The surface of HPr kinase/phosphorylase from Brevundimonas that this nanobody covers is made of several strands and neighboring loops, with exposed aromatic and aliphatic side chains among polar ones.

Target sequence: MAAVHATVAARSAPFGWGGVALIGKPGCGKSDLLLRLLDAGWRLVADDYAEIFLSAGRLYAQAPPAVAGRMEVRGLGIVPRSPLPLARLVLAVTCDQGSPERLPEPERLSLSGGSLPLIRLSPLEASAPARVAAAFDRFRSGMD

Starting nanobody: EVQLVESGGGLVQAGGSLRLSCVASGITIGDDPHAWYRQPPGNERDWVATIVEERKFYADSVKGRFTVSRDNAKNTLYLQMNSLEPEDTATYYCWDHRLDIWGQGTLVTVSS

Predicted structure:
Amino acid sequence: MAAVHATVAARSAPFGWGGVALIGKPGCGKSDLLLRLLDAGWRLVADDYAEIFLSAGRLYAQAPPAVAGRMEVRGLGIVPRSPLPLARLVLAVTCDQGSPERLPEPERLSLSGGSLPLIRLSPLEASAPARVAAAFDRFRSGMD
Amino acid sequence: EVQLVESGGGLVQAGGSLRLSCVASGITIGDDPHAWYRQPPGNERDWVATIVEERKFYADSVKGRFTVSRDNAKNTLYLQMNSLEPEDTATYYCWDHRLDIWGQGTLVTVSS
């Protein structure tokens, strides 16, 4: 199972735990967005790298063992280590340095042999955690 | 009431084998994701193995020695542990993805 450069946070869903994969270049704000999601009650699955695999048409993510339960925050050091062992991915989010001007057309990301709904946002905008939550609510029930 | 109950732990000599069981009640294991973790004395929980449908994944430290499996007729998750080493000494826990619940654990002690 190969690691993918992605950060994964999870929230409760009818099937268990739904994950959001945050994807983008180093420095795009993924770790900052992760921290704000965790503060809003989301669970950590993986920071920076995730092992993502397809099973029965569903994508799942877990942390690579070497980094499981660890999240490094610049200026603060080590953060809470109560990770969720594994989540079923329901959404992918990529960094977009520009501001969204309207509701985008639906997109999908091909990943690890499967696909996910994809949204684009700037992780550093104040509304980014709320946008992730809204997208999560929209897509979590359609992933059966 | 939903419960996961681990059993099968005990004292074993290095090189020996044990099979751990995790019996679920109040929930059906089915094809849902489940995992084994272990907590060595004085340390944090470490991932051991994951099973999802027919897919099985293992930590590098146990690959080739441990096998995760399940028997849905018995609603039971198993961990077969072979070629045990003192470093495998830990409390072993099973985990259920749907409810994010853990069993109480079963202690495995491997003597040299």
């Amino acid at each position: 199972m190969a690691a993918v450069h992605a950060t994964v946070a999870a929230r409760s869903a009818p099937f268990g735990w739904g994950g959001v994969a945050l994807i983008g270049k180093p420095g795009c704000g993924k770790s900052d967005l992760l921290l704000r999601l965790l503060d809003a009650g989301w669970r950590l699955v993986a920071d920076d790298y995730a092992e993502i695999f397809l099973s029965a048409g569903r994508l799942y993510a877990q942390a690579p063992p070497a980094v499981a339960g660890r999240m490094e925050v610049r200026g603060l050091g080590i953060v809470p280590r109560s990770p969720l062992p594994l989540a079923r991915l329901v959404l992918a989010v990529t960094c977009d340095q520009g501001s969204p001007e309207r509701l985008p057309e639906p997109e999908r990301l091909s990943l690890s042999g499967g696909s996910l709904p994809l949204i684009r946002l700037s992780p550093l905008e104040a509304s980014a955690p709320a946008r992730v939550a809204a997208a999560f609510d929209r897509f979590r029930s359609g992933m059966d | 009431e939903v419960q996961l109950v681990e059993s099968g732990g005990g004292l074993v000599q290095a090189g020996g084998s044990l099979r751990l069981s995790c019996v679920a009640s109040g929930i059906t294991i089915g094809d849902d994701p489940h995992a084994w973790y272990r907590q060595p004395p004085g340390n944090e929980r470490d991932w051991v193995a994951t099973i999802v449908e027919e897919r099985k994944f293992y930590a590098d430290s146990v690959k080739g020695r441990f096998t995760v499996s399940r028997d849905n007729a018995k609603n039971t998750l198993y961990l077969q542990m072979n070629s045990l080493e003192p470093e495998d000494t830990a409390t072993y826990y099973c985990w259920d993805h749907r409810l994010d619940i853990w069993g109480q654990g079963t202690l495995v002690t491997v003597s040299s």

All structures and outcomes here are computer predictions of binding, not measurements. Numbering runs sequentially along each chain and follows no antibody scheme. Each step edits the binder and is compared with the reference, the best design so far.

Problem 1. In CDR2, binder Phe57 lies against target Met1 and Phe53. What does Phe57Val do?

Solution. The calculation favors it, and Val57 enters the reference. Valine keeps both contacts, and binder Arg55 now reaches target Phe53. The smaller side chain may let its neighbors settle closer.

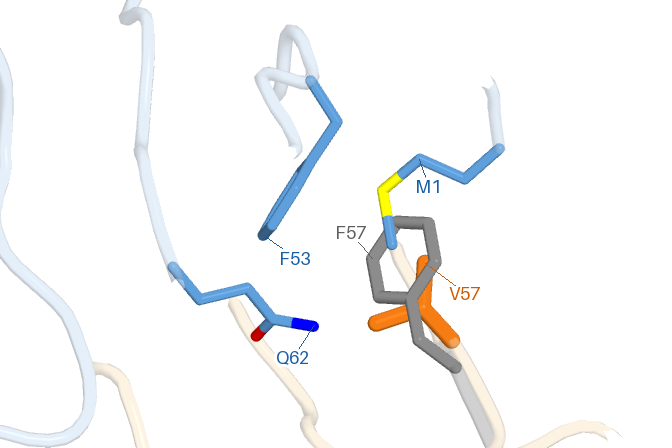
Phe57Val beside target Met1, Phe53 and Gln62, with the old side chain gray, the new orange and the target blue. These views use one predicted model apiece and draw its polar contacts as dashes; the discussion ignores those that don't recur across predictions.

Problem 2. In CDR2, Glu53 hydrogen-bonds to target Ser55, touches Ala56 and forms a salt bridge with Arg58. How does Glu53Thr fare?

Solution. The predicted effect is neutral, so Glu53 stays. Threonine keeps the Ser55 and Ala56 contacts without the salt bridge, suggesting that this charge pair contributes little.

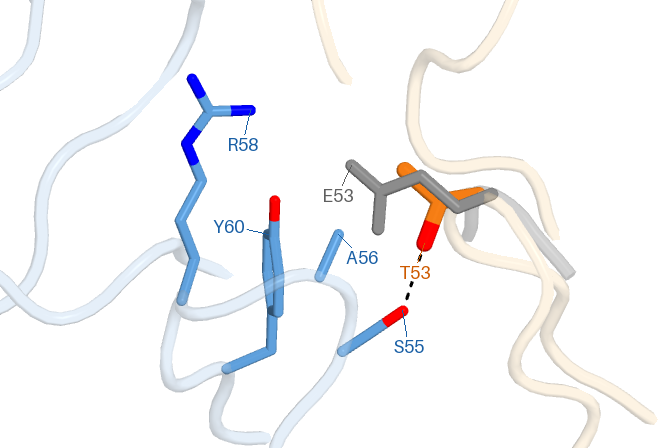
Glu53Thr with target Ser55, Ala56, Arg58 and Tyr60.

Problem 3. Thr50 in CDR2 hydrogen-bonds to target Gln62. His97 in CDR3 rests against target Gly16, Trp17 and Leu86, hydrogen-bonding to Trp17. What follows from Thr50Asn with His97Trp?

Solution. The pair is strongly disfavored by the calculation and is dropped. Asn50 still bonds to Gln62, and Trp97 adds target Phe15 and Arg88, but binder Trp47 loses Gln62. Disturbed packing near position 50 could be responsible, though neither edit is tested alone.

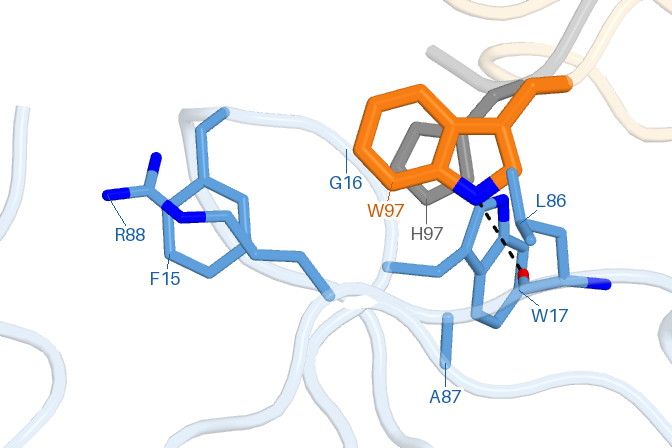
His97Trp among target Phe15, Gly16, Trp17, Leu86 and Arg88.

Problem 4. Val57 touches target Met1 and Phe53, while His97 meets target Gly16, Trp17 and Leu86. What about Val57Leu with His97Tyr?

Solution. The predicted effect is positive, and both edits join the reference. Leu57 keeps its partners, and Tyr97 adds target Ala87. Binder Glu53 gains a hydrogen bond to target Tyr60, and binder Glu54 one to the target's Ala56 backbone, although binder Val52 stops packing against target Ser55. The larger side chains may fill the surface better, but the credit cannot be divided.

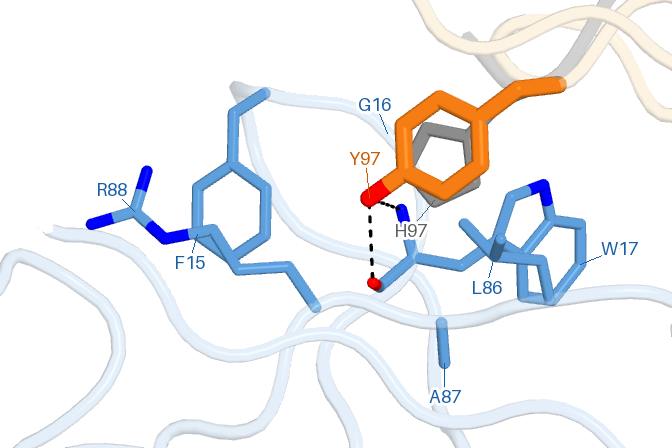
His97Tyr with target Gly16, Trp17, Leu86 and Ala87.

Problem 5. Pro33 in CDR1 touches target Tyr60 and Leu86. Val52 in CDR2 meets target Phe53 and Tyr60, its backbone bonding to Ser55. Glu53 engages target Ser55, Ala56, Arg58 and Tyr60. How do Pro33Lys, Val52Ile and Glu53Asp fare together?

Solution. The calculation heavily disfavors them, and the reference stands. Lys33 keeps proline's partners, but Ile52 retains only Tyr60 and Asp53 only Ser55. Binder Thr50 also loses target Gln62. CDR2 seems to sit less snugly, with no single edit clearly to blame.

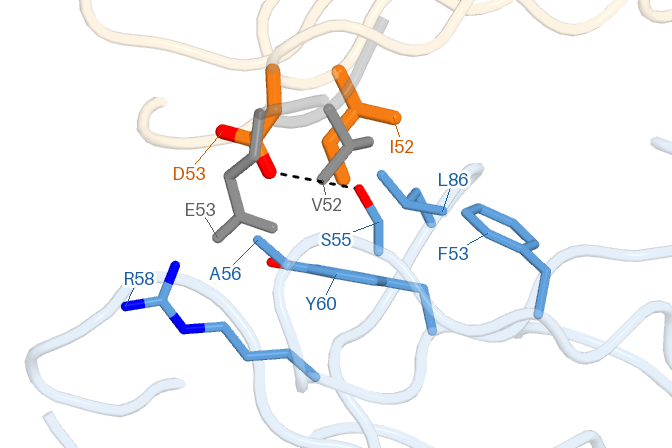
Glu53Asp and Val52Ile near target Phe53, Ser55, Arg58 and Tyr60.

Problem 6. Leu99 in CDR3 has no lasting contact with the target. What does Leu99Phe do?

Solution. The prediction is essentially unchanged, and Leu99 stays. Phenylalanine finds no steady partner either, so its extra surface probably goes unused.

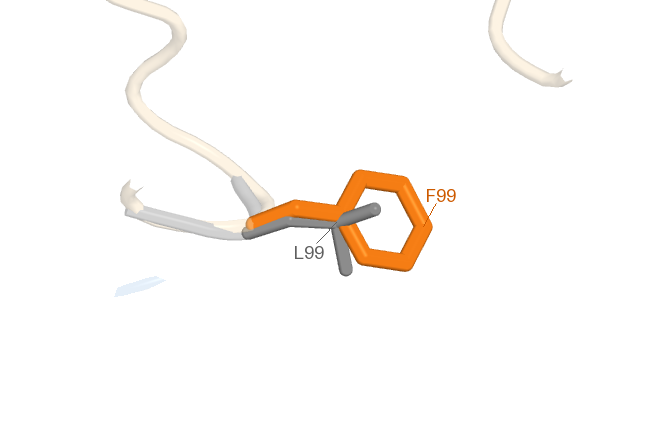
Leu99Phe, with no target residue near enough to draw.

Problem 7. In CDR3, Tyr97 lies against target Gly16, Trp17, Leu86 and Ala87, and Arg98 bonds to the target's Pro14 backbone. Asp100 touches target Trp17 and Leu84 and pairs with Arg43. What comes of Tyr97Arg, Arg98Ser and Asp100Gly?

Solution. The predicted effect is strongly negative, and none is kept. The variant cannot be placed reliably on the target, so its contacts are unknown. Removing an aromatic ring and a salt bridge together is a plausible cause.

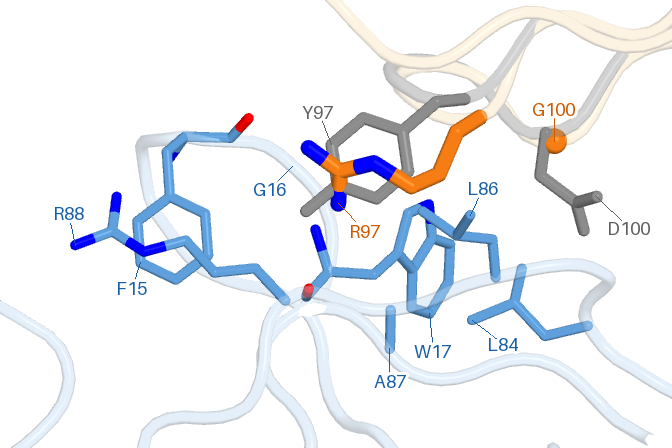
Tyr97Arg and Asp100Gly, laid onto the reference pose, near target Trp17, Leu84 and Leu86.

Problem 8. Thr50 bonds to target Gln62, Val52 sits against target Phe53 and Tyr60, and Arg98 bonds to target Pro14. What is the effect of Thr50Ser, Val52Leu and Arg98Ile?

Solution. This step is sharply disfavored by the calculation and discarded. Ser50 loses Gln62, and Ile98 only grazes the target. Leu52 still meets both rings but loses its backbone hydrogen bond to target Ser55. The missing polar contacts may together explain the decline.

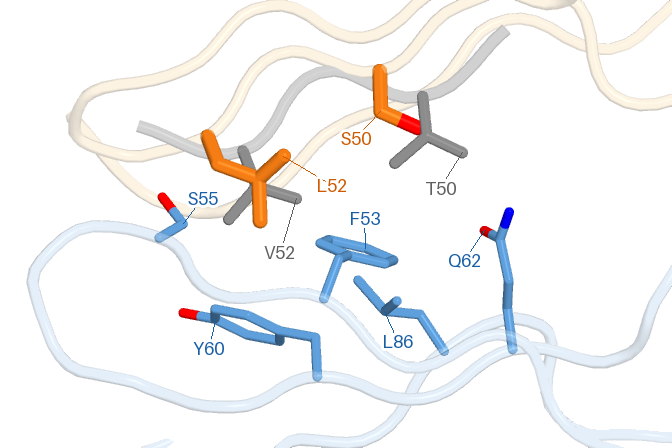
Val52Leu and Thr50Ser with target Phe53, Ser55, Tyr60 and Gln62.

Problem 9. Asp32 in CDR1 has no regular partner on the target. How does Asp32Tyr fare?

Solution. The calculation is indifferent, so Asp32 remains. Tyrosine brushes target Phe15, while binder Arg98 loses its bond to target Pro14. So glancing a contact probably buries little of the ring.

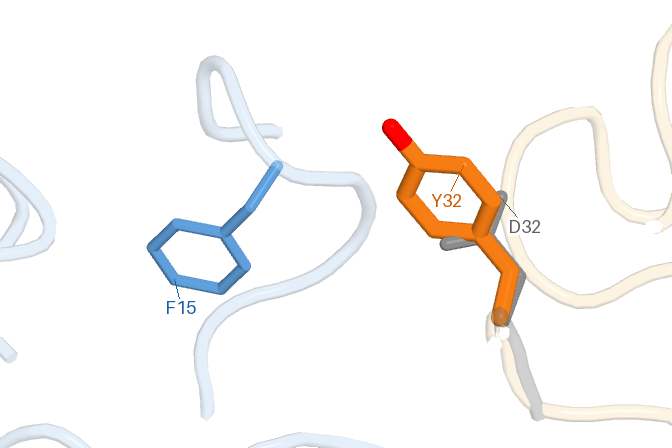
Asp32Tyr beside target Phe15.

Problem 10. Tyr97 touches target Gly16, Trp17, Leu86 and Ala87, and hydrogen-bonds to the Trp17 backbone. What happens when Tyr97Phe removes its hydroxyl?

Solution. The predicted effect is neutral, and Tyr97 stays. Phenylalanine loses that bond but keeps the packing and adds target Phe15. The ring appears to matter more than the hydroxyl.

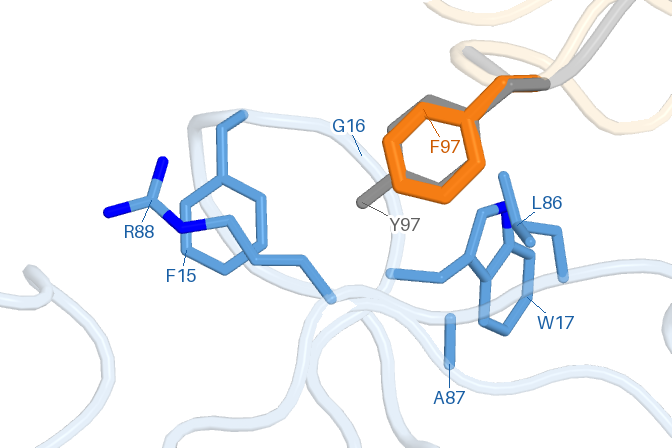
Tyr97Phe among target Phe15, Gly16, Trp17, Leu86 and Ala87.

Problem 11. Leu57 covers target Met1 and Phe53, Tyr97 lies by target Trp17 and Leu86, and Arg98 bonds to target Pro14. What do Leu57Asp, Tyr97Phe and Arg98Lys do?

Solution. The calculation shows no real preference, and the reference holds. Asp57 touches only Met1, Phe97 packs as in the previous step, and Lys98 skims the target from Pro14 to Trp17. Three hydrogen bonds from CDR2 also disappear, so the contacts do not explain the tolerance.

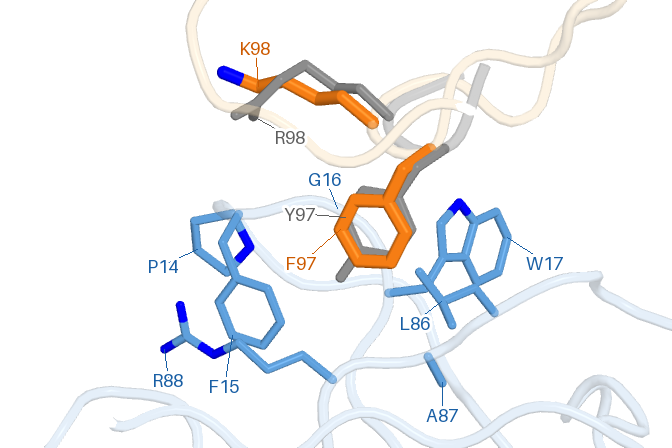
Tyr97Phe and Arg98Lys near target Pro14, Phe15, Trp17 and Leu86.

Problem 12. Arg55 in CDR2 leans on target Phe53 and Ser55 and bonds to the Leu54 backbone. Trp95 in CDR3 covers target Pro85 and Leu86. What about Arg55Met with Trp95Leu?

Solution. The predicted effect is large and negative, and both are dropped. No dependable pose emerges. Leucine may be too small to replace the broad tryptophan ring, though this step cannot separate the two edits.

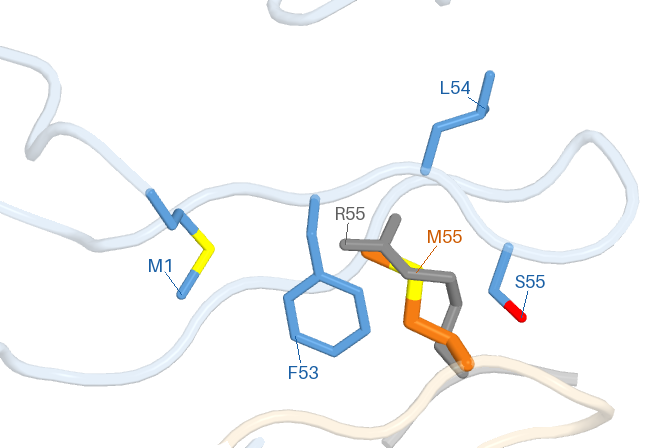
Arg55Met with target Met1, Phe53, Leu54 and Ser55.

Problem 13. Leu57 rests on target Met1 and Phe53. What does Leu57Tyr do?

Solution. The calculation strongly disfavors it, so Leu57 stays. Tyrosine keeps both partners and bonds to the target's Leu54 backbone, but binder Thr50 loses target Gln62, and binder Glu53 loses target Ala56 and Tyr60. Together with the first step, this suggests that a bulky ring here displaces its CDR2 neighbors.

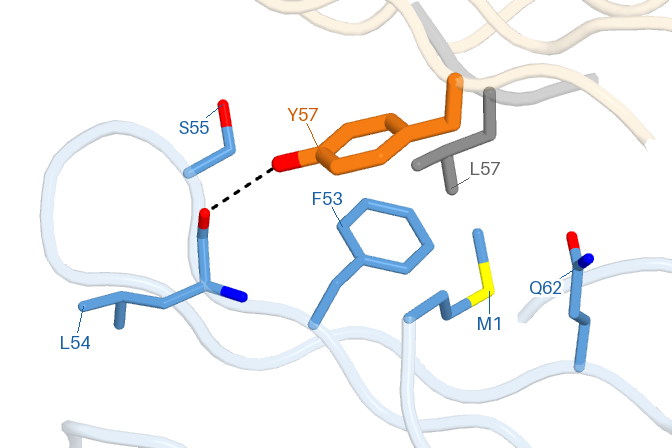
Leu57Tyr beside target Met1, Phe53, Leu54 and Gln62.

Problem 14. Glu53 engages target Ser55, Ala56, Arg58 and Tyr60. Arg55 meets target Phe53, Leu54 and Ser55, and Tyr97 meets target Gly16, Trp17, Leu86 and Ala87. How do Glu53Asp, Arg55Leu and Tyr97Trp fare?

Solution. The combination is favored by the calculation and becomes the reference. Asp53 keeps Ser55 and Ala56, while Leu55 keeps Phe53 and Ser55. Trp97 trades Ala87 for target Phe15, and binder Trp95 gains target Leu84. Nonpolar packing may outweigh the loss of a salt bridge and several hydrogen bonds. No edit is isolated, but Asp53 and Trp97 both occur in disfavored steps, so their companions evidently matter.

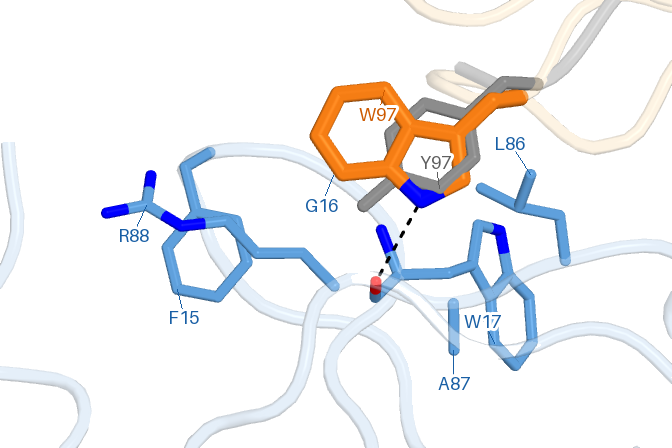
Tyr97Trp among target Phe15, Gly16, Trp17 and Leu86.

Problem 15. Trp95 spans target Leu84, Pro85 and Leu86, and Trp97 covers target Phe15, Gly16, Trp17 and Leu86. What follows from Trp95Tyr with Trp97Phe?

Solution. The predicted effect is steeply negative, and both tryptophans stay. Tyr95 reaches only Pro85, and Phe97 touches Trp17, Leu86 and Ala87. In the binder framework, Tyr37 loses target Pro85, and Trp47 loses target Gln62 and Pro65. Since Phe97 is tolerated earlier, the smaller ring at 95 is the likelier cause.

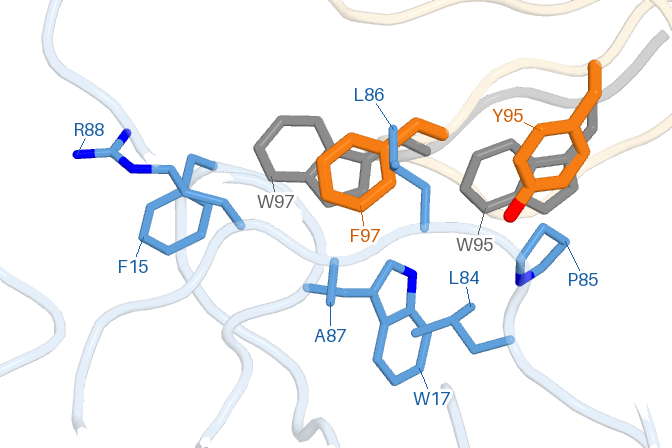
Trp97Phe and Trp95Tyr near target Trp17, Leu84, Pro85 and Leu86.

Problem 16. Val52 touches target Phe53, Ser55 and Tyr60, its backbone bonding to Ser55. Arg98 now bonds to the target's Phe15 backbone. What do Val52Leu and Arg98Val do?

Solution. They are strongly disfavored by the calculation, and neither is kept. Leu52 retains the packing without the hydrogen bond, and Val98 bonds through its backbone to target Trp17. Binder Pro33, Trp47 and Thr50 each lose a contact. Leucine may push CDR2 out of place, but both steps containing it also remove Arg98.

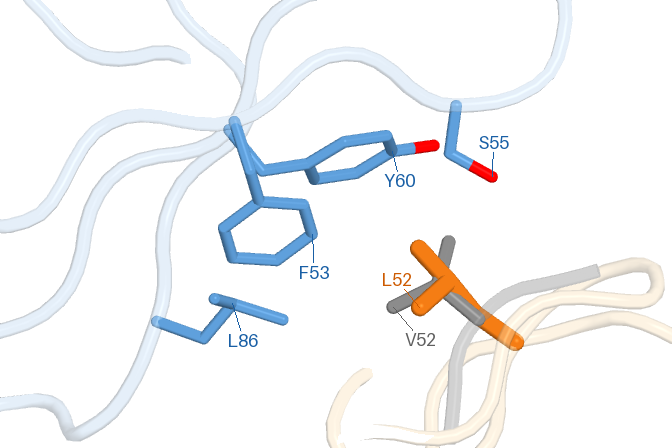
Val52Leu with target Phe53, Ser55, Tyr60 and Leu86.

The best design overall comes from step 14, and the calculation strongly favors it over the start. It carries Glu53Asp, Arg55Leu, Phe57Leu and His97Trp, and its interface is predicted with confidence.

Final sequence: EVQLVESGGGLVQAGGSLRLSCVASGITIGDDPHAWYRQPPGNERDWVATIVDELKLYADSVKGRFTVSRDNAKNTLYLQMNSLEPEDTATYYCWDWRLDIWGQGTLVTVSS

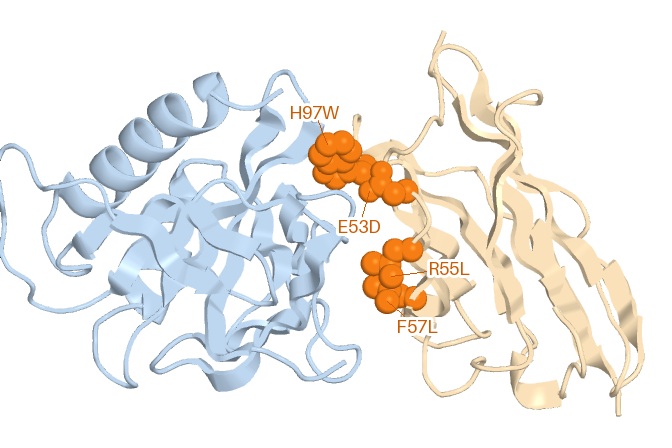
The final complex, with the target pale blue, the binder pale orange and side chains that differ from the start as orange spheres.

Against this target, the predictions favor aromatic CDR3 side chains: tryptophan at 95 over target Leu84 to Leu86, and tryptophan, tyrosine or phenylalanine at 97 beside target Trp17. The best design also retains binder Arg98, binder Asp100 paired with target Arg43, and framework packing around target Pro85.

In CDR2, they favor aliphatic side chains around target Phe53, namely binder Val52, Leu55 and Leu57, with binder Thr50 facing target Gln62. Binder position 53 suits a polar side chain that bonds to target Ser55, and its salt bridge appears optional.

The predictions argue against an aromatic ring at 57 and, from combined edits only, against enlarging 52, shrinking 95 or making 98 nonpolar. Rings added at 32 or 99, away from the main contacts, bring no predicted gain.